The target was the ATP-dependent Clp protease adapter protein ClpS.

Target sequence: MSESQVKENIRPVLDIEPPRDYKVIYLNDEVTTYEFVIESLLNVFNYDEDDAREKSLEINDEGAGVVAVLPFEIAEQKGVEVLMSARNHGYPLEVKLESN

Starting nanobody (VHH) sequence: QVQLVESGGGSVQAGGSLRLSCAASGNTFSFYAMGWFRQGPGKEREGVASIGVNNGLTYYTDSVKGRFTISQDNAKNTIYLQMNSLKPEDTAMYFCAGTDSIVPNKLSPDDYEYWGRGTQVTVSS

Predicted starting complex, target first:
């Protein structure tokens, strides 16, 4: 497996304990396009194109997929950004947060 | 099976107070948001107050700001609505609701998945 697949996400170590991390989860649906999901991963979560394509397929195949693990405030902020973009395109994409 | 059960409704004179409670049970997940919604006779259901379960941030419709207070218990299984300075216009069926998904507007009923049966609040002049 290449180094790009071993992703211990580099998270800044702060002077204080980081807030509890949350999984950002996309739920599959029958309307939201692969293109939209891929673009959201590129633009909101800084995926490279190959990783975004792979994650999009995972979401479709498994019904859901964890796209990031982030502190609550950041996870919510990015989740809302994706949701608003999805609604602007007429897509019913749902995003959940679960504690890690 | 997830259930939301409201209590605390009743009749009160204008200017009075009531406190509503909503207990959640049967969920294996934590809600992202919970809130209170109301529906008057012949009207559409509207958001009254909501709370982000994880961060405790509260949201209110303009007509209740300063009069109503939403809160949650430490276990985050129960939410409350303290309703002060009640007006006849507040007469409605009050519903508790919850969602486990991120929502763009925490006061929009369309974005909530789980609903209680409601408790009636009647405010006489």
């Amino acid at each position: 497996m290449s180094e790009s697949q071993v992703k211990e996400n580099i998270r800044p170590v702060l002077d204080i304990e980081p807030p509890r991390d949350y999984k950002v989860i996309y739920l599959n649906d029958e309307v939201t396009t692969y293109e939209f999901v891929i673009e959201s991963l590129l633009n909101v979560f800084n995926y490279d194109e190959d990783d975004a394509r792979e994650k999009s397929l995972e979401i479709n195949d498994e019904g859901a997929g964890v796209v990031a693990v982030l502190p609550f405030e950041i996870a919510e902020q990015k989740g809302v950004e994706v949701l608003m973009s999805a609604r602007n395109h007429g897509y019913p994409l749902e995003v959940k947060l679960e504690s890690n | 099976q997830v259930q939301l059960v409201e209590s605390g409704g009743g009749s009160v004179q204008a200017g009075g107070s009531l406190r509503l409670s909503c207990a959640a049970s049967g969920n294996t997940f934590s809600f992202y948001a919970m809130g209170w919604f109301r529906q008057g006779p012949g009207k559409e259901r509207e958001g009254v107050a909501s709370i982000g379960v994880n961060n405790g941030l509260t949201y209110y419709t303009d007509s209740v700001k300063g009069r109503f207070t939403i809160s949650q218990d430490n276990a985050k299984n129960t939410i409350y609505l303290q309703m002060n300075s009640l007006k006849p216009e507040d007469t409605a069926m009050y519903f508790c609701a919850g969602t486990d998904s991120i929502v763009p507007n925490k006061l929009s009923p369309d974005d909530y998945e789980y609903w209680g049966r409601g408790t009636q609040v009647t405010v006489s002049s």

All structures and binding outcomes described here were predicted by a model, and none was measured.

The first variant carried isoleucine in place of Tyr32, in the nanobody's CDR1 loop (numbering is sequential along each chain). It ranked far lower than the starting design, which remained the baseline. Tyr32 had rested against Glu76, a helical residue of the target, and formed a hydrogen bond with it. Isoleucine is shorter, branches close to the backbone and has no polar group to offer a carboxylate. The variant could not be placed on the target with confidence, so the importance of the lost interaction could only be inferred.

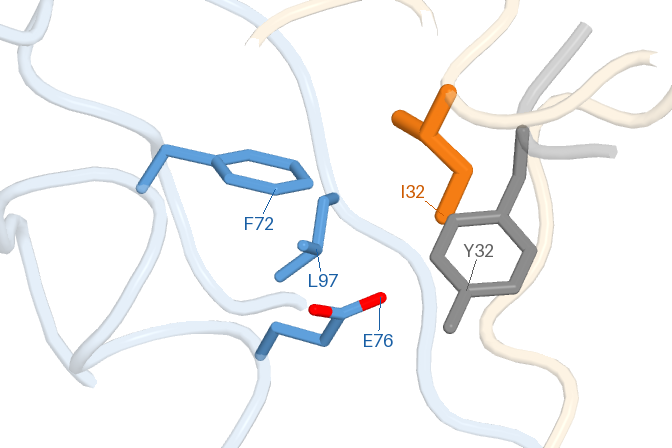
Isoleucine in place of Tyr32, with the old side chain in gray, the new one in orange and the target's Phe72, Glu76 and Leu97 in blue. Throughout, dashed lines are the polar contacts of just the one model drawn; some don't hold up in repeat predictions, and the text doesn't count them.

Arginine in place of Asn54, in CDR2, ranked lower and was not kept. The asparagine had made a hydrogen bond to the target's Tyr22 while lying against that ring and Phe72. Arginine still touched both rings, but its hydrogen bond went to the backbone of the target's Leu97, and the nanobody shifted on the surface. The long, charged side chain may have been accommodated only at some cost to the overall fit.

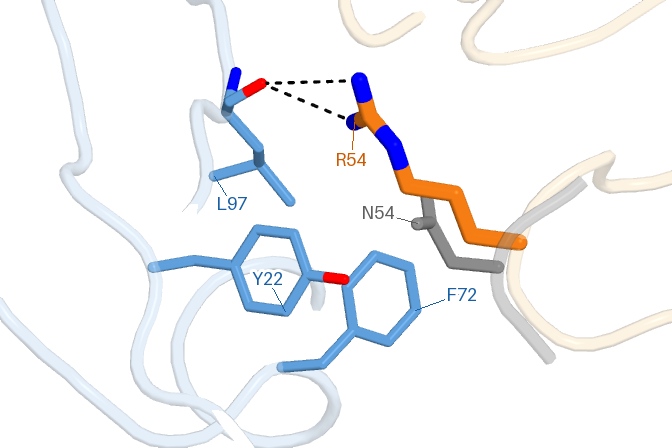
Arginine in place of Asn54, shown with Tyr22, Phe72 and Leu97 of the target.

With leucine in place of Pro104, in CDR3, the design ranked higher and became the new baseline. Proline had touched the target's Leu83, whereas leucine reached both Leu83 and its helical neighbor Met84. Proline's side chain curls back onto its own backbone, while leucine's projects outward and can cover more of a nonpolar patch. That wider coverage was the likely source of the gain, which came even though the nanobody's Asn55 lost contact with the target's Phe72.

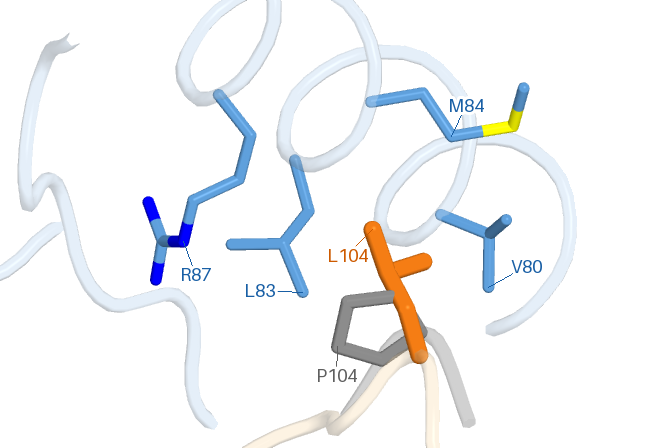
Leucine in place of Pro104, beside the target's Val80, Leu83, Met84 and Arg87.

The next variant, built on the Leu104 baseline, had asparagine in place of Asp100 in CDR3. It ranked higher, and the substitution was carried forward. Aspartate had formed a salt bridge with Lys96, on a strand of the target. Asparagine, nearly the same shape but neutral, stayed against that lysine and made a hydrogen bond to it. The backbone of residue 100 also formed a hydrogen bond with the backbone of the target's Leu97, and the nanobody's Ser101 gained one to Lys96. A salt bridge must repay the cost of drawing charged groups out of water, and here a neutral residue with its backbone paired to the strand appeared to be the better arrangement.

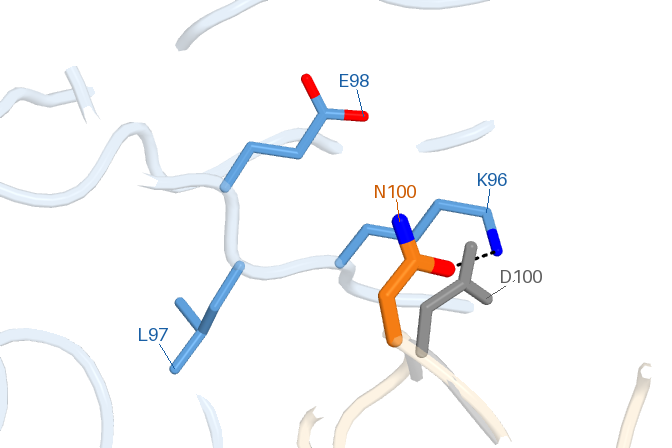
Asparagine in place of Asp100, with the target's Lys96, Leu97 and Glu98.

Isoleucine in place of Tyr32 was then tried on the baseline containing Asn100 and Leu104. It ranked lower and was set aside. In this baseline the tyrosine lay against the target's Phe72, Glu76 and Leu97, with a hydrogen bond to Glu76. Isoleucine preserved the nonpolar contacts with Phe72 and Leu97 but no longer reached the glutamate. Other nanobody residues engaged it instead, Ile102 by direct contact and Lys106 through a salt bridge, without making up the difference. The penalty was milder than in the starting design, perhaps because the altered CDR3 helped hold the complex in place.

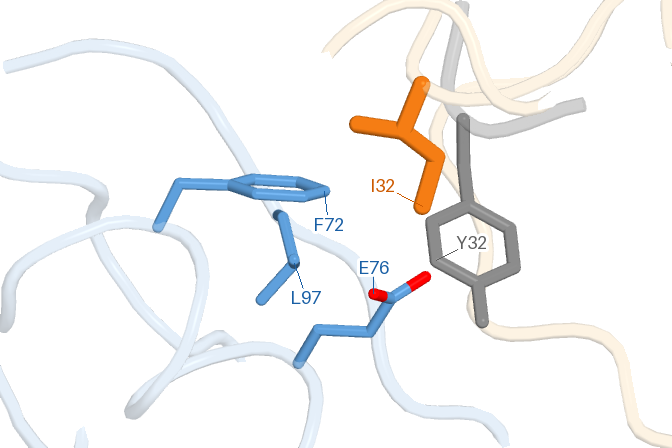
Isoleucine in place of Tyr32, set against the target's Phe72, Glu76 and Leu97.

A variant with glycine in place of Asn54 ranked lower, leaving the baseline unchanged. Removing the side chain eliminated the hydrogen bond to the target's Tyr22 and reduced the contact with Phe72 to a graze. The aromatic pair was probably left poorly covered, and the extra backbone freedom of glycine may also have loosened CDR2.

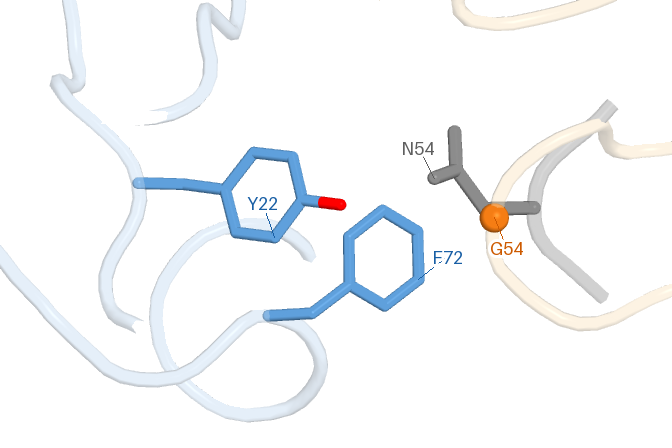
Glycine in place of Asn54, near the target's Tyr22 and Phe72.

Asparagine in place of Ile102, in CDR3, ranked far lower and was discarded. The isoleucine had been lodged among the target's helical Gly79, Val80 and Leu83 and the strand residue Leu97, while its backbone made a hydrogen bond with that of Val95. Because Gly79 has no side chain, it leaves room for a nonpolar group to approach the helix closely. An amide in such surroundings would give up its bonds to water and find few replacements. This was a plausible explanation, although the model produced no dependable complex in which to check it.

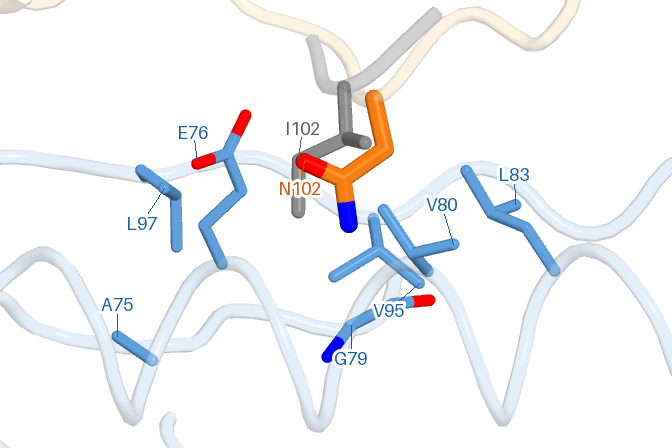
Asparagine in place of Ile102, with the variant overlaid on the baseline's pose among the target's Gly79, Val80, Leu83, Val95 and Leu97.

When asparagine was put in place of Tyr32, the variant ranked far lower, and the tyrosine stayed. No reliable binding arrangement emerged. Asparagine can donate a hydrogen bond, but it is much shorter than tyrosine and lacks the broad ring that had met the target's Phe72 and Leu97. Polarity alone seemed insufficient at a position that combined nonpolar contact with a reach to Glu76.

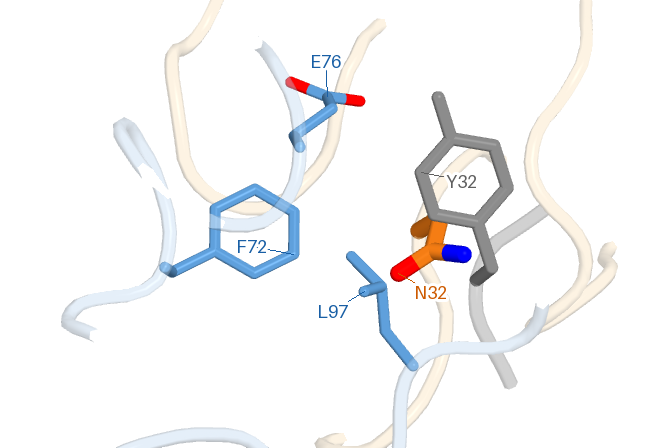
Asparagine in place of Tyr32, shown with Phe72, Glu76 and Leu97 of the target.

Glutamate in place of Asn100 ranked lower than the baseline and was dropped. Although its charge might have seemed to suit the target's Lys96, it only brushed Lys96 and Leu97, and the hydrogen bonds made by Asn100 were gone. The nanobody also moved: its Tyr32 left the target's Phe72, its Ser101 lost the hydrogen bond to Lys96, and its Glu113 lost a salt bridge that it had made with the same lysine in the baseline. Like aspartate before it, glutamate lacked the backbone pairing with Leu97, which suggested that an acidic residue sat poorly against this strand. Repulsion from the target's nearby Glu98 was one possible cause.

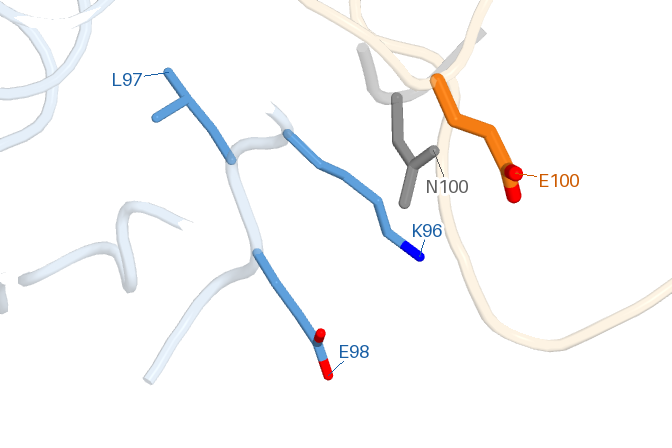
Glutamate in place of Asn100, alongside the target's Lys96, Leu97 and Glu98.

The variant with tyrosine in place of Asn100 ranked about level with the baseline, so asparagine was retained. Tyrosine lay against the target's Lys96 and kept the backbone hydrogen bond with Leu97. The hydrogen bonds to Lys96 from both residue 100 and Ser101 disappeared, while the nanobody's Phe29 gained contact with the target's Glu98. That such different neutral side chains fared alike suggested that the backbone pairing mattered more than any particular side-chain hydrogen bond.

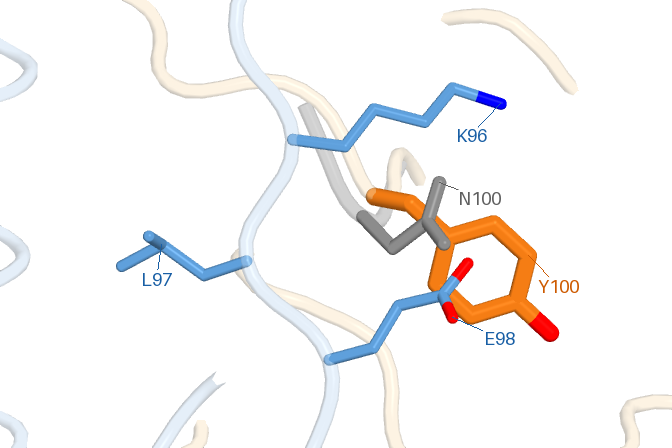
Tyrosine in place of Asn100, with Lys96, Leu97 and Glu98 of the target.

Phenylalanine in place of Tyr32 ranked far lower and was not adopted. This substitution removed only the hydroxyl, the group able to form a hydrogen bond with the target's Glu76, yet the model no longer settled on a credible complex. The ring could in principle still have met Phe72 and Leu97, so the result pointed to the hydroxyl as important. It did not explain why isoleucine, which also lacks that group, had suffered less on the same baseline.

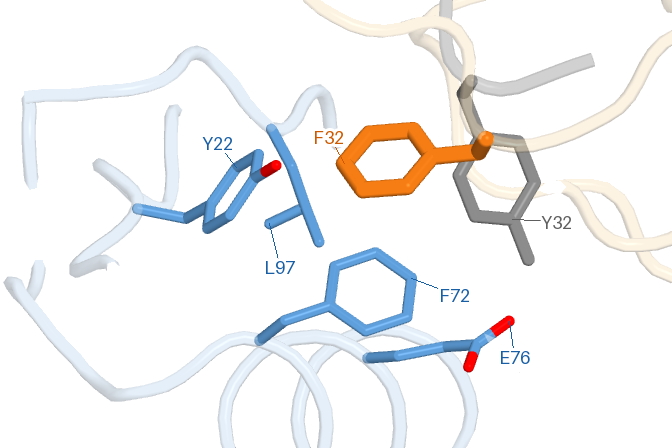
Phenylalanine in place of Tyr32, near the target's Tyr22, Phe72, Glu76 and Leu97.

With serine in place of Leu104, the design ranked far lower, and leucine was kept. The small polar side chain scarcely reached the target's Leu83 and lost Met84 altogether. Elsewhere, the nanobody's Tyr32 came away from the target's Phe72. Serine presumably left the nonpolar helical patch uncovered, and the effect seemed to spread beyond CDR3.

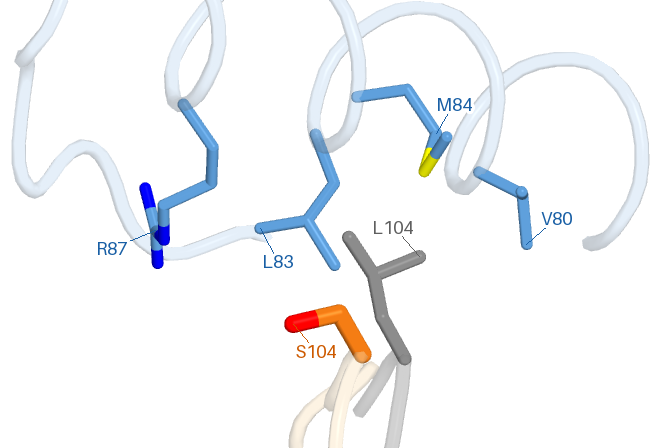
Serine in place of Leu104, beside Val80, Leu83, Met84 and Arg87 of the target.

Glycine in place of Leu104 ranked far lower as well and was rejected. Its position on the target was too uncertain for contacts to be assigned. Glycine had no side chain to lay on the target's Leu83 and Met84, and it would have made the loop more flexible. Either effect could have contributed.

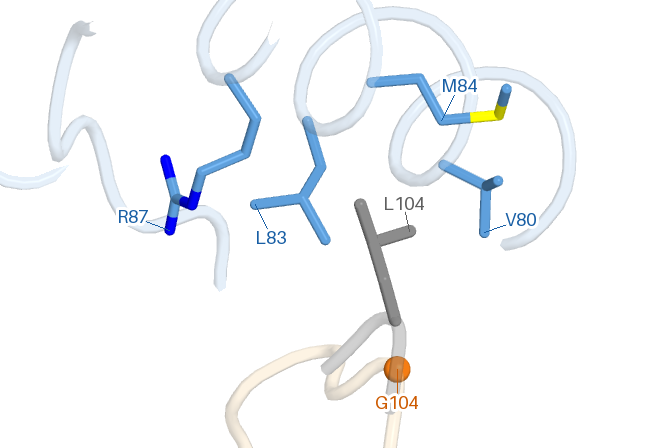
Glycine in place of Leu104, shown with the target's Val80, Leu83, Met84 and Arg87.

Leucine in place of Asn54 left the ranking essentially unchanged, and the baseline kept its asparagine. The hydrogen bond to the target's Tyr22 was lost, but leucine rested against both Tyr22 and Phe72. The two side chains are similar in length and branch at the same carbon. Nonpolar contact from a residue of that size could apparently stand in for the hydrogen bond.

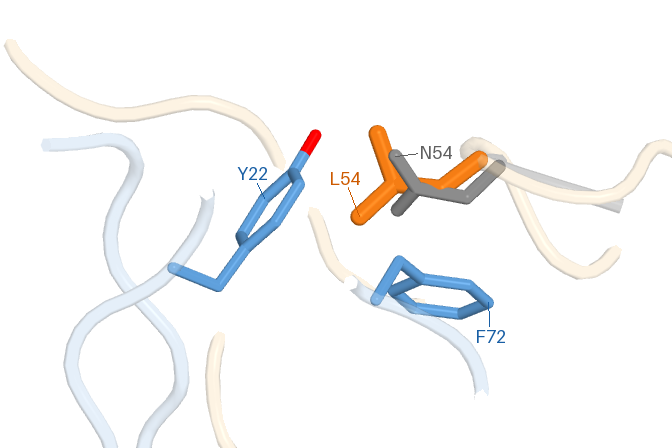
Leucine in place of Asn54, with Tyr22 and Phe72 of the target.

A variant bearing tryptophan in place of Asn54 ranked lower and was not carried forward. Like leucine, it touched the target's Tyr22 and Phe72 and made no hydrogen bond to Tyr22, so the contacts alone did not explain the drop. Taken with the results for arginine and glycine, it suggested that the position favored a medium-sized side chain, and that a large ring gained nothing simply by facing aromatic neighbors.

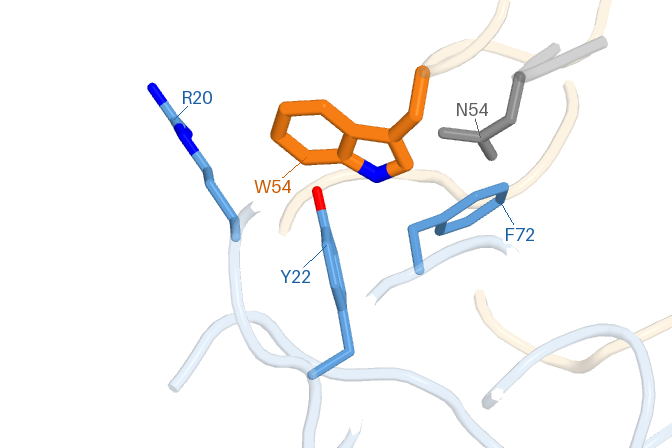
Tryptophan in place of Asn54, near the target's Arg20, Tyr22 and Phe72.

Phenylalanine in place of Leu104 ranked far lower, and the baseline stood. It touched the same target residues as leucine, Leu83 and Met84, so no missing contact accounted for the size of the loss. A flat, rigid ring may have fitted the helical surface less well than a compact, branched side chain.

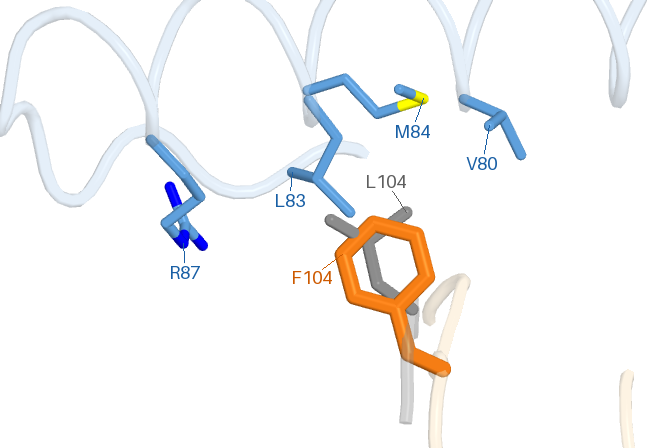
Phenylalanine in place of Leu104, set against the target's Val80, Leu83, Met84 and Arg87.

The design with methionine in place of Leu104 also ranked far lower and was set aside. Methionine maintained contact with the target's Leu83 and Met84. However, the nanobody's Ile102 lost contact with Leu83, while its Asn100 gained a hydrogen bond to the target's Glu98. The longer, more flexible side chain may have disturbed the seating of CDR3, though these small changes only partly explained so large a fall. Together with phenylalanine, it indicated that being nonpolar was not enough at this position.

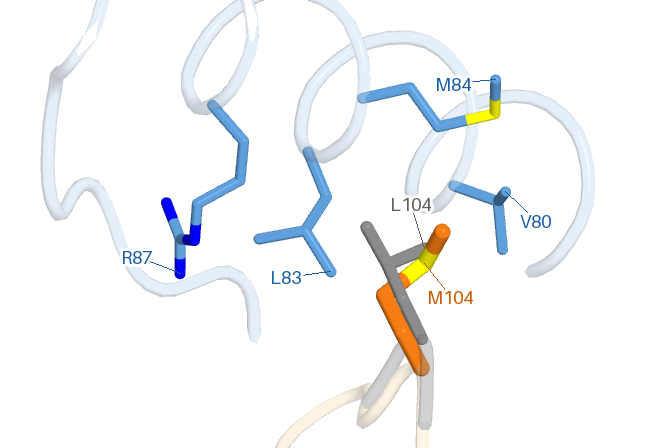
Methionine in place of Leu104, with Val80, Leu83, Met84 and Arg87 of the target.

Tyrosine in place of Ile102 ranked far lower, and isoleucine remained. The model found no trustworthy placement for this variant. The space bounded by the target's Gly79, Val80, Leu83 and Leu97 was probably too confined for a long aromatic side chain with a polar tip, and crowding there could have disrupted the backbone bond to Val95. Alongside the asparagine result, this implied a need for a side chain both compact and nonpolar.

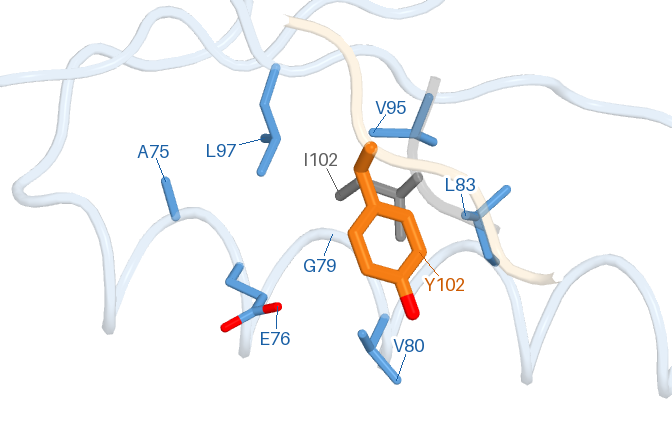
Tyrosine in place of Ile102, among the target's Gly79, Val80, Leu83, Val95 and Leu97.

The best design overall carried leucine in place of Pro104 and asparagine in place of Asp100. It ranked far higher than the starting nanobody, and its interface was predicted with moderate confidence.

Final sequence: QVQLVESGGGSVQAGGSLRLSCAASGNTFSFYAMGWFRQGPGKEREGVASIGVNNGLTYYTDSVKGRFTISQDNAKNTIYLQMNSLKPEDTAMYFCAGTNSIVLNKLSPDDYEYWGRGTQVTVSS

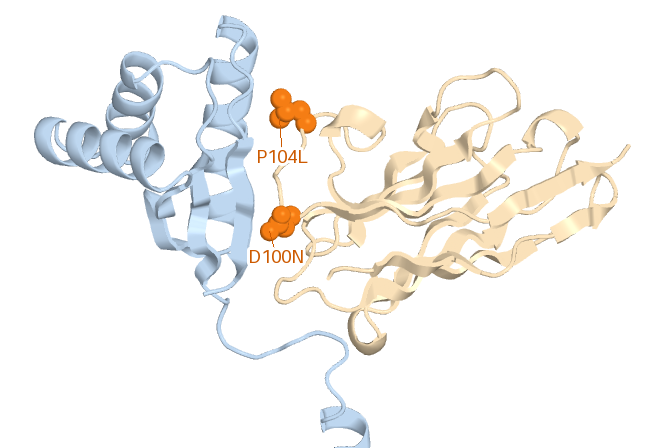
The whole final complex, with the target in pale blue, the nanobody in pale orange and the side chains that differ from the start as orange spheres.

On the helical side of this ClpS site, the predictions favored closely fitting aliphatic side chains from CDR3: isoleucine at nanobody position 102, between the target's Gly79, Val80, Leu83 and Leu97, and leucine at 104, against Leu83 and Met84. Polar or aromatic replacements ranked far lower at both positions, as did glycine and methionine at 104. At position 32 they favored tyrosine, whose ring met the target's Phe72 and Leu97 while its hydroxyl reached Glu76, and no replacement tried came close.

Along the target's strand, the predictions favored backbone pairing from nanobody residues 100 and 102 to Leu97 and Val95. Position 100 did best with a neutral residue, asparagine or tyrosine, and worse with an acidic one. In the final design the target's Lys96 was met by hydrogen bonds from Asn100 and Ser101 and a salt bridge from Glu113, though the latter two residues were never varied. Facing the target's Tyr22 and Phe72, position 54 was best served by a medium-sized side chain such as asparagine or leucine, with glycine, arginine and tryptophan the choices to avoid.